Nanobody variants against a Collinsella PIN domain protein

The target was a PIN domain-containing protein from Collinsella.

Target sequence: MYRLLLDTNVLLDFMVPERPESNAAVEVIRRCANGTDTGCVCAGSLKDAYYVACKYLGEQAARDFVRAFLDALNVIALDEATCRIAASSDEPDFEDAIIRATAENMRANLILTRDERAYERSAVRAITPQRFVDLFC

Starting nanobody, numbered sequentially rather than by an antibody scheme: EVQLVESGGGLVQTGGSLRLSCTASGSINSFYLVGWYRQVPGTQYELVAGIIFRVRKKYEDSVKGRFTISRDNAKNTLYLQMNSLKPEDTGMYYCAGEKYGGDYDSWGQGTQVTVSS

The two are predicted to dock like this:
């Protein structure tokens, strides 16, 4: 059992079957839904996935996906303490800094992302959904 | 526990079609994953087609373009339309569902699909 922090792109990969990583994202989120692993997302990531998905799928479908994610995943609130940590971070991208700070605060085992290099400065290891499936499924 | 009952299997020639039905005793939307599995001889069960989180469809690569999963929420029924059937599609097909945080799956008893040359 692993405590996983999923970034926005993993959620989008789940929503959009045509994306190359979509099948791996499905398996990761399935493991979270059935209790094999504990899956988490930042509230900001959920919001961003919703807005992007509206453009591709329409608002009703995006809203339905958000409801499904709320049933399967733990949503981590973004609070002032996390924002202050992120703002003082050496991470160039502020959104990535928020993900790093959130992963550390929740003591995640892994950050799941399509771009492992985005979190190479993080104390919490980042791997792709496909890599996770290959190693642990 | 929600019960699942399959129907619609049978014998069909290569290139033919079948439509499988799976009726649930409760809400089919109570499953985060509901779908059709088949047992390939000498192997474990594989997901043929599924509906995930009520909205996302997934298909095994070998059936893409030939099989279509759908549901009728009012009837609590899941369907698998199987077109362009091949002998390698022969097997026992099970309707199954997985629940959130689940320590159990619901499985039907299966329906046989046999595709003759």
């Amino acid at each position: 059992m692993y405590r996983l922090l999923l970034d926005t792109n993993v959620l989008l990969d789940f929503m959009v079957p045509e994306r190359p990583e979509s099948n791996a994202a499905v398996e990761v989120i399935r493991r979270c839904a059935n209790g094999t692993d504990t899956g988490c997302v930042c509230a900001g990531s959920l919001k961003d996935a919703y807005y992007v998905a509206c453009k591709y799928l329409g608002e009703q479908a995006a809203r339905d996906f958000v409801r499904a994610f709320l049933d399967a995943l733990n949503v981590i609130a973004l609070d002032e303490a996390t924002c202050r940590i992120a703002a003082s971070s050496d991470e160039p991208d502020f959104e990535d800094a928020i993900i790093r700070a959130t992963a550390e605060n929740m003591r995640a085992n892994l950050i799941l992302t399509r771009d492992e290099r985005a979190y190479e400065r993080s104390a919490v290891r980042a791997i792709t959904p496909q890599r996770f499936v290959d190693l642990f499924c | 526990e929600v019960q699942l009952v399959e129907s619609g299997g049978g014998l069909v020639q290569t290139g033919g079609s079948l439509r499988l039905s799976c009726t649930a005793s409760g809400s089919i939307n109570s499953f985060y994953l509901v779908g059709w599995y088949r047992q390939v001889p000498g192997t474990q069960y594989e997901l043929v087609a599924g509906i995930i989180f009520r909205v996302r469809k997934k298909y095994e690569d070998s059936v893409k373009g030939r099989f279509t999963i759908s549901r009728d929420n009012a009837k609590n029924t899941l369907y698998l339309q199987m077109n362009s059937l091949k002998p390698e599609d022969t097997g026992m097909y099970y309707c199954a569902g997985e629940k959130y945080g689940g320590d159990y799956d619901s499985w039907g008893q299966g329906t046989q699909v046999t595709v003759s040359s």

All structures and binding effects here are computed estimates that would need confirming by experiment.

The F53G variant was predicted to lose binding strength against the starting design. The edit removed an aromatic ring from the binder's CDR2. Neither design could be placed reliably on the target, so no contact explained the loss, and the starting design remained the running best.

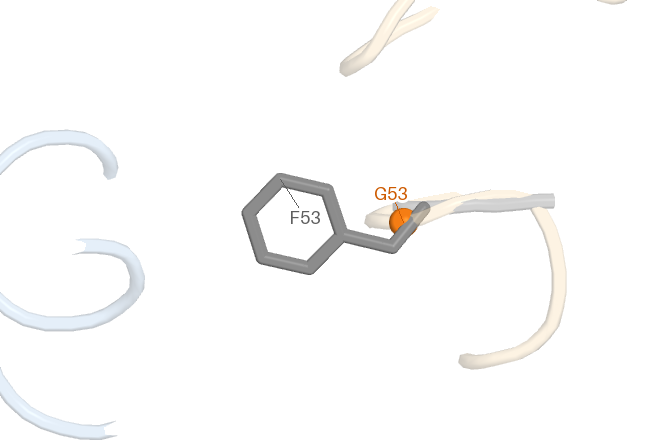
F53G, with the old binder laid onto the new pose and no target residue close enough to draw; close-ups show old side chains in gray, new ones in orange and target residues in blue. Each close-up shows one of several predicted models, with close polar atoms joined by dashes; the description keeps to bonds found in a majority of the models.

F53Y/E98D rendered the binder less potent at binding the target in the prediction. It added a hydroxyl to the CDR2 ring and shortened an acidic side chain in CDR3. The binding position remained uncertain, leaving the cause unclear, and neither edit was kept.

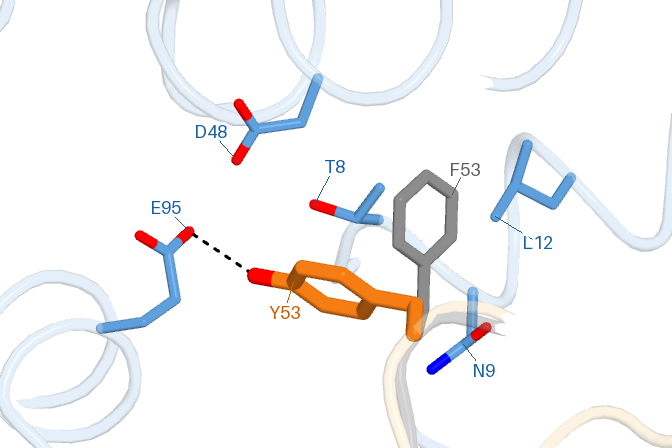
F53Y near target T8, N9, L12, D48 and E95, with the old binder laid onto the new pose.

The computed outcome of Y32G/G102S for engagement of the target was a loss. CDR1 gave up a ring, while a flexible CDR3 glycine gained a small polar side chain. Again there were no dependable contacts to interpret, and the pair was dropped.

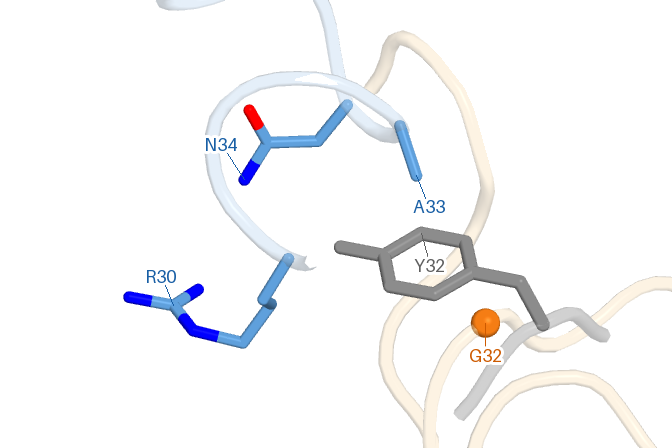
Y32G with target R30, A33 and N34.

Under R54K/R56L, predicted binding to the target was worse. One CDR2 arginine became a lysine, retaining its charge, and the other became a hydrophobic leucine. With the placement still unresolved, the loss could not be traced to either, and both arginines stayed.

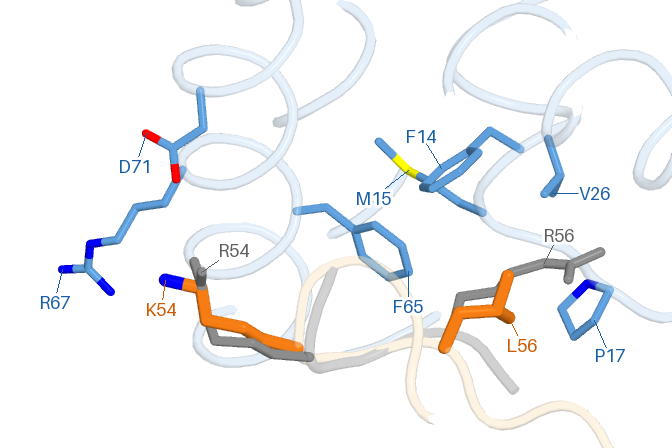
R54K/R56L with target F14, M15, P17, V26, F65, R67 and D71.

The modelled interaction of the I52Y/F53G variant gained a great deal of strength over the running best. For the first time the binder took up a well-defined position. Y52 in CDR2 lay against the target's helical residues F14, V26 and R30, while G53 only grazed target A68. A broad tyrosine ring suits such a patch, made of an aromatic ring, a valine and presumably the hydrocarbon stem of an arginine. Since F53G alone had been unfavorable, the gain appeared to require Y52, although the glycine may have made room for it. Both edits were carried forward.

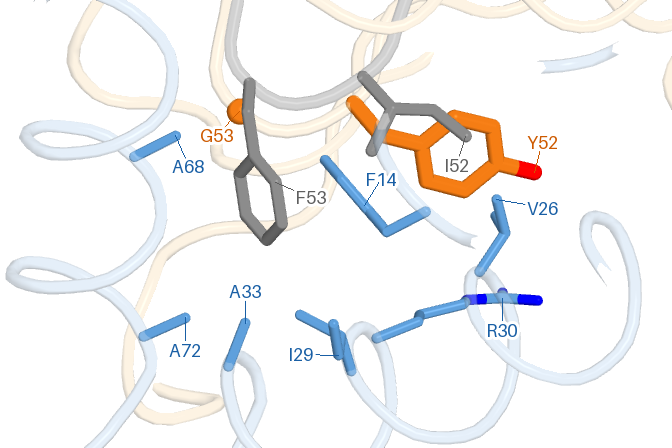
I52Y/F53G with target F14, V26, I29, R30, A33, A68 and A72.

Y100R was predicted to make the binder more potent than the running best. In CDR3, Y100 had simply rested against target D71. R100 retained that contact and added a salt bridge to the aspartate and a hydrogen bond to its backbone, so a long, positive hydrogen-bond donor seemed a better match for this acidic site. The binder's Y32 also changed partners, leaving target R30 for contacts with I29 and D71 and a hydrogen bond to the A68 backbone. R100 joined the running best.

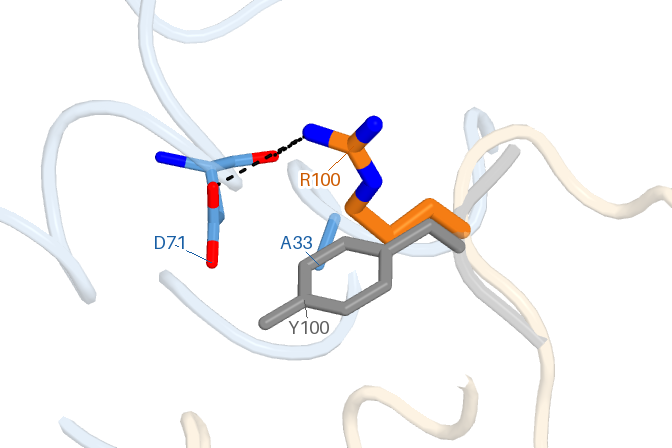
Y100R with target A33 and D71.

For predicted engagement of the target, the outcome of E98A/G101L was a large loss. In CDR3, E98 had formed a salt bridge with target R30 and a hydrogen bond with N34, and G101 had made a backbone-to-backbone hydrogen bond with target A33. The variant no longer had a reliable placement. Alanine cannot supply the glutamate's polar bonds, and leucine may have crowded the close approach of the two backbones. Either could have been responsible, and both were discarded.

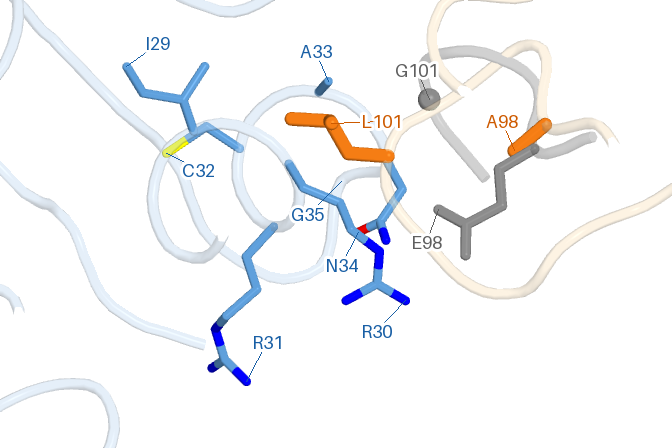
E98A/G101L with target residues I29 through G35, the variant laid onto the earlier design's pose.

Under Y52V/R56M, computed binding was much worse. Y52 had covered target F14, V26 and R30. Nearby in CDR2, R56 had lain along target F14, P17 and V26 and hydrogen-bonded to S22 and the F14 backbone. After the edits, no binding position could be trusted. Valine offers far less surface than tyrosine, and methionine is long like arginine but lacks its hydrogen-bond donors. The two effects could not be separated, and the running best stood.

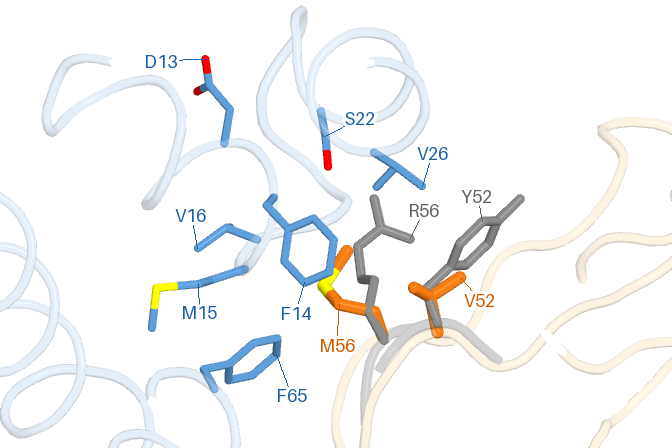
Y52V/R56M with target D13, F14, M15, V16, S22, V26 and F65, the variant laid onto the earlier design's pose.

The D103P variant was predicted to lose much of its strength against the running best. D103 in CDR3 had made no consistent contact with the target, and P103 merely brushed target N34, so the contacts did not explain the result. Proline restricts the backbone and lacks an amide hydrogen, which may have strained the loop carrying the binder's R100, G101 and G102. D103 was retained.

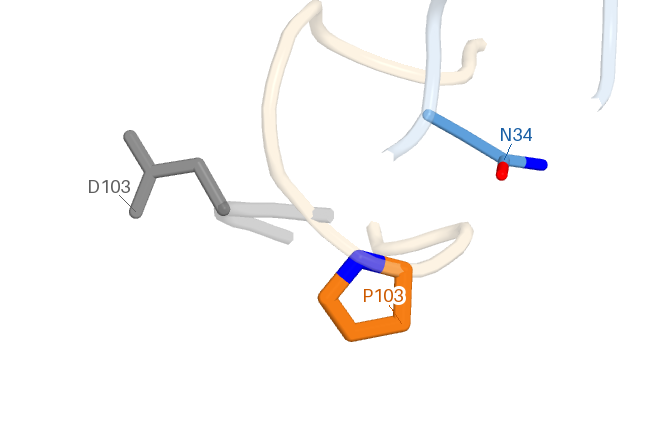
D103P with target N34, the old binder laid onto the new pose.

R56Q/G102R left the binder far less potent in the prediction. R56 had bonded to target S22 and the F14 backbone, and the backbone of G102 had bonded to that of target N34. The variant could not be positioned with any certainty. The shorter, neutral glutamine may not have spanned the arginine's site, and a bulky residue at 102 may have hindered CDR3 from lying close to the target helix. Neither edit was tested alone, and neither was kept.

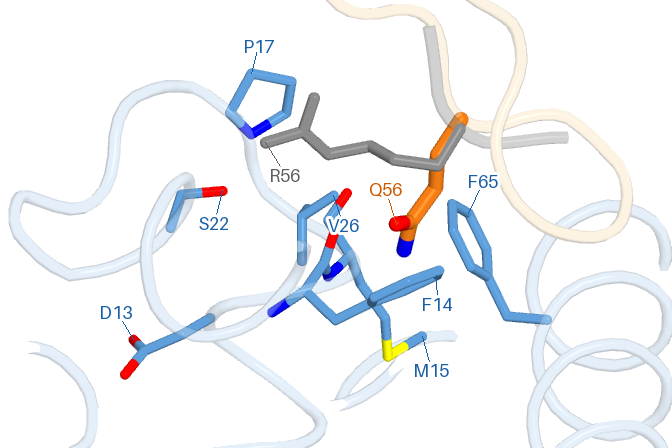
R56Q with target D13, F14, M15, P17, S22, V26 and F65, the variant laid onto the earlier design's pose.

The modelled outcome of Y32W/R54G for target engagement was an improvement. In CDR1, Y32 had contacted target I29, A33, D71 and A72 and hydrogen-bonded to the A68 backbone. W32 preserved all of these except D71 and also reached target F14, suggesting that the larger ring filled this mostly hydrophobic patch more completely. In CDR2, R54 had formed a salt bridge with target D71, whereas G54 had no lasting partner. That bridge was dispensable in this combination, perhaps because R100 already paired with D71. The gain belonged to the two edits together, and both were carried forward.

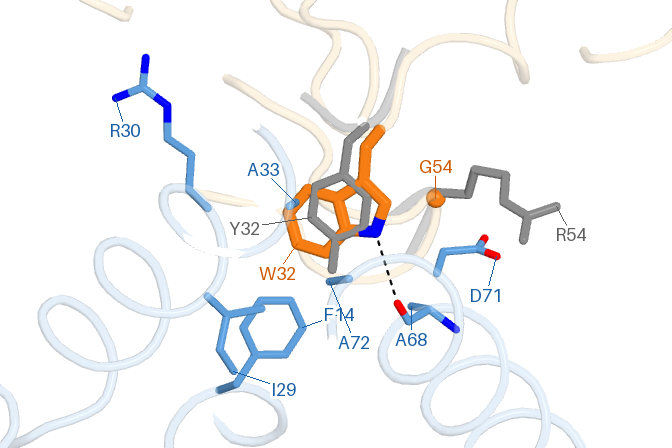
Y32W/R54G with target F14, I29, R30, A33, A68, D71 and A72.

Under L33M/K99A, predicted binding was essentially unaffected. L33 in CDR1 had leaned on target R30, a contact that M33 did not maintain, while the binder's W32 picked up target D71. In CDR3, A99 skimmed target A33 and N34 just as K99 had, suggesting that the lysine's length and charge contributed little. The running best was unchanged.

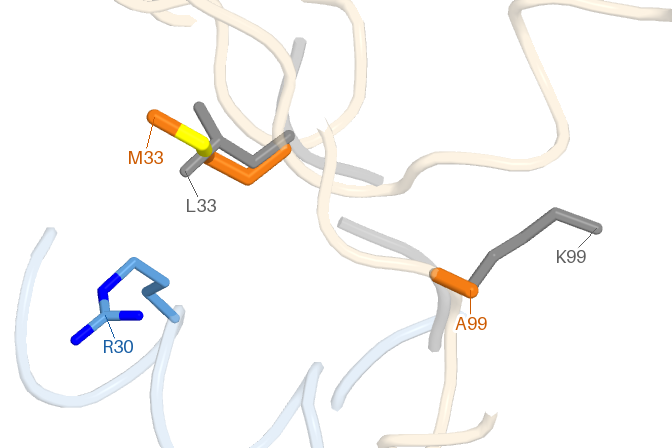
L33M/K99A with target R30.

The computed interaction of the L33M/K58V variant kept roughly the strength of the running best. M33 again let go of target R30. K58 in CDR2 had only lightly touched target N23 and V26, whereas V58 sat against V26, a natural hydrophobic pairing. The binder's W32 also gained contact with target D71, and R56 a hydrogen bond to N23. These extra contacts brought no clear net benefit, and the edits were not adopted.

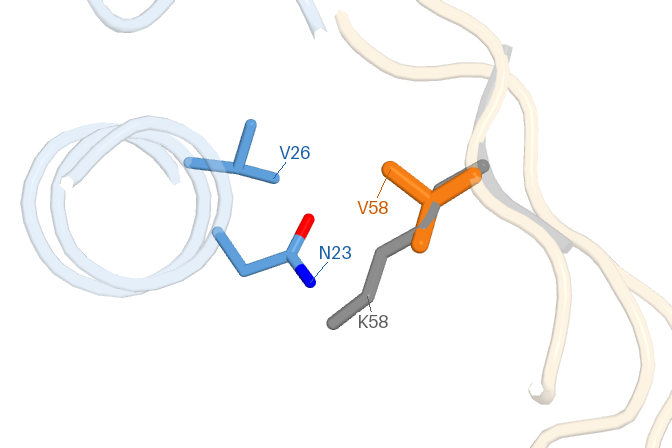
K58V with target N23 and V26.

W32Y/R56K was predicted to render the binder far less potent than the running best. W32 had filled the patch around target F14, I29, A33 and A72, and R56 had tied CDR2 to F14 and S22. The variant lost its defined position. Tyrosine at 32 had supported a well-placed complex earlier, albeit alongside R54, which cast suspicion on the lysine. It preserves the positive charge but lacks arginine's flat, multi-donor guanidinium group. This remained an inference, and both edits were dropped.

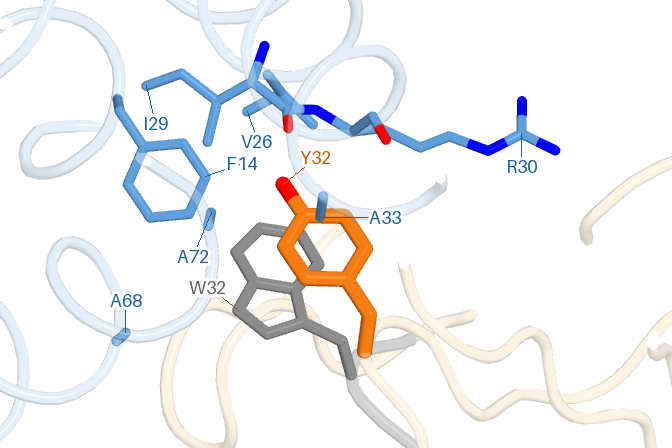
W32Y with target F14, V26, I29, R30, A33, A68 and A72, the variant laid onto the earlier design's pose.

The outcome of L33M alone for predicted engagement was no appreciable change. The leucine's contact with target R30 faded to a light touch, and the binder's W32 again gained target D71. Across the three variants containing it, methionine appeared to be tolerated without offering an advantage, so L33 stayed.

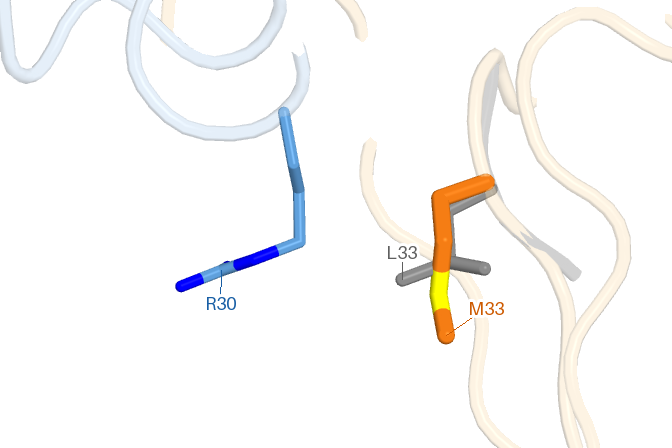
L33M with target R30.

Under K99Q/G102D, modelled binding to the target was worse. Q99 remained at the fringe of target A33 and N34, like K99. D102 lost the backbone hydrogen bond that G102 had made to target N34 and only just reached that residue, while the binder's K58 gained contact with target N23. Since position 99 had accepted alanine, the glycine's replacement was the likelier cause. This fitted the losses in the variants with serine or arginine at 102, although each had carried a second edit. The pair was not kept.

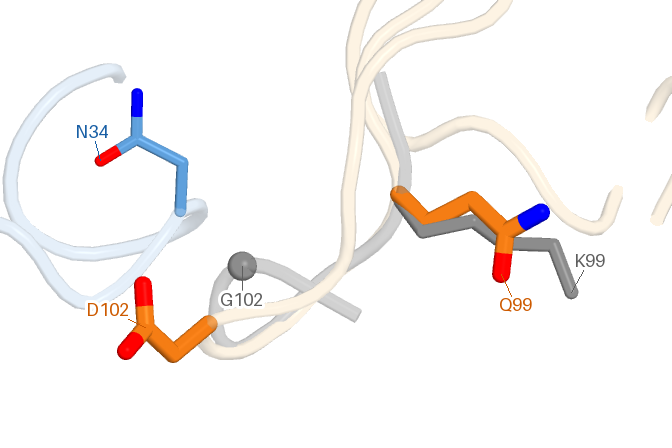
K99Q/G102D with target N34.

The R56N variant was predicted to lose a great deal of strength against the running best. N56 still touched target F14 and hydrogen-bonded to its backbone, but it lost the arginine's contacts with P17 and V26 and the bond to S22. The binder's K58 formed new hydrogen bonds to target S22 and N23, which did not make up the deficit. This single edit isolated the importance of R56. Together with the leucine, methionine, glutamine and lysine variants, it suggested that the site needed arginine's combination of reach, flat surface and hydrogen-bond donors. R56 was retained.

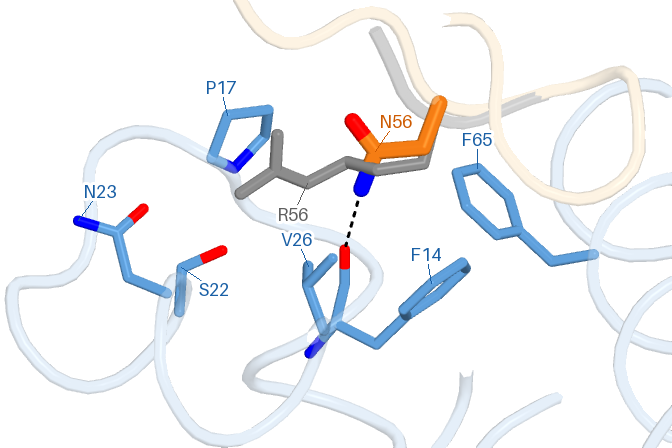
R56N with target F14, P17, S22, N23, V26 and F65.

The best design overall carried Y32W/I52Y/F53G/R54G/Y100R. It had a well-defined modelled interface and was predicted to bind far better than the starting nanobody.

Final sequence: EVQLVESGGGLVQTGGSLRLSCTASGSINSFWLVGWYRQVPGTQYELVAGIYGGVRKKYEDSVKGRFTISRDNAKNTLYLQMNSLKPEDTGMYYCAGEKRGGDYDSWGQGTQVTVSS

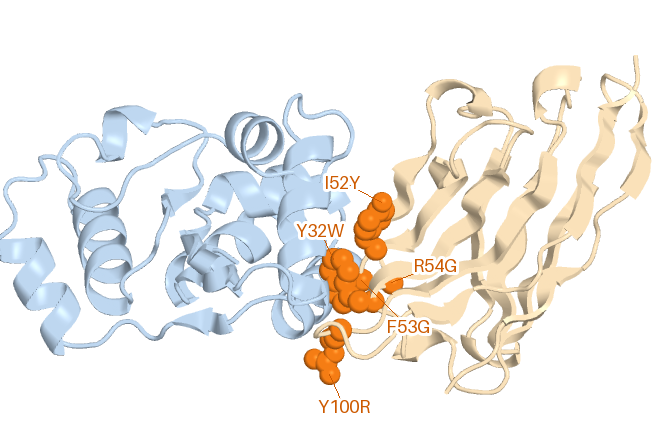
The whole final complex, with the target in pale blue, the binder in pale orange and side chains that differ from the start as orange spheres.

Against this largely helical face of the target, the predictions favored large aromatic side chains over the hydrophobic patches: binder W32 against target F14, I29, A33 and A72, with a hydrogen bond to the A68 backbone, and Y52 against F14, V26 and R30. They favored arginine at binder position 56, spanning target F14, P17, S22 and V26, and at 100, pairing with target D71. Binder E98 supplied the complementary negative charge for target R30, and glycines at 101 and 102 appeared to let CDR3 bond backbone to backbone with target A33 and N34. Binder V55 also contacted target D64 and F65 but was never varied.

Binder positions 33, 58 and 99 looked more forgiving, and the glycines at 53 and 54 helped only as parts of paired edits, so far as these variants showed. The predictions argued most clearly against replacing R56 or placing proline at 103. On the less direct evidence of paired edits, they also disfavored shrinking Y52, removing the charge at 98 and adding side chains at 101 or 102.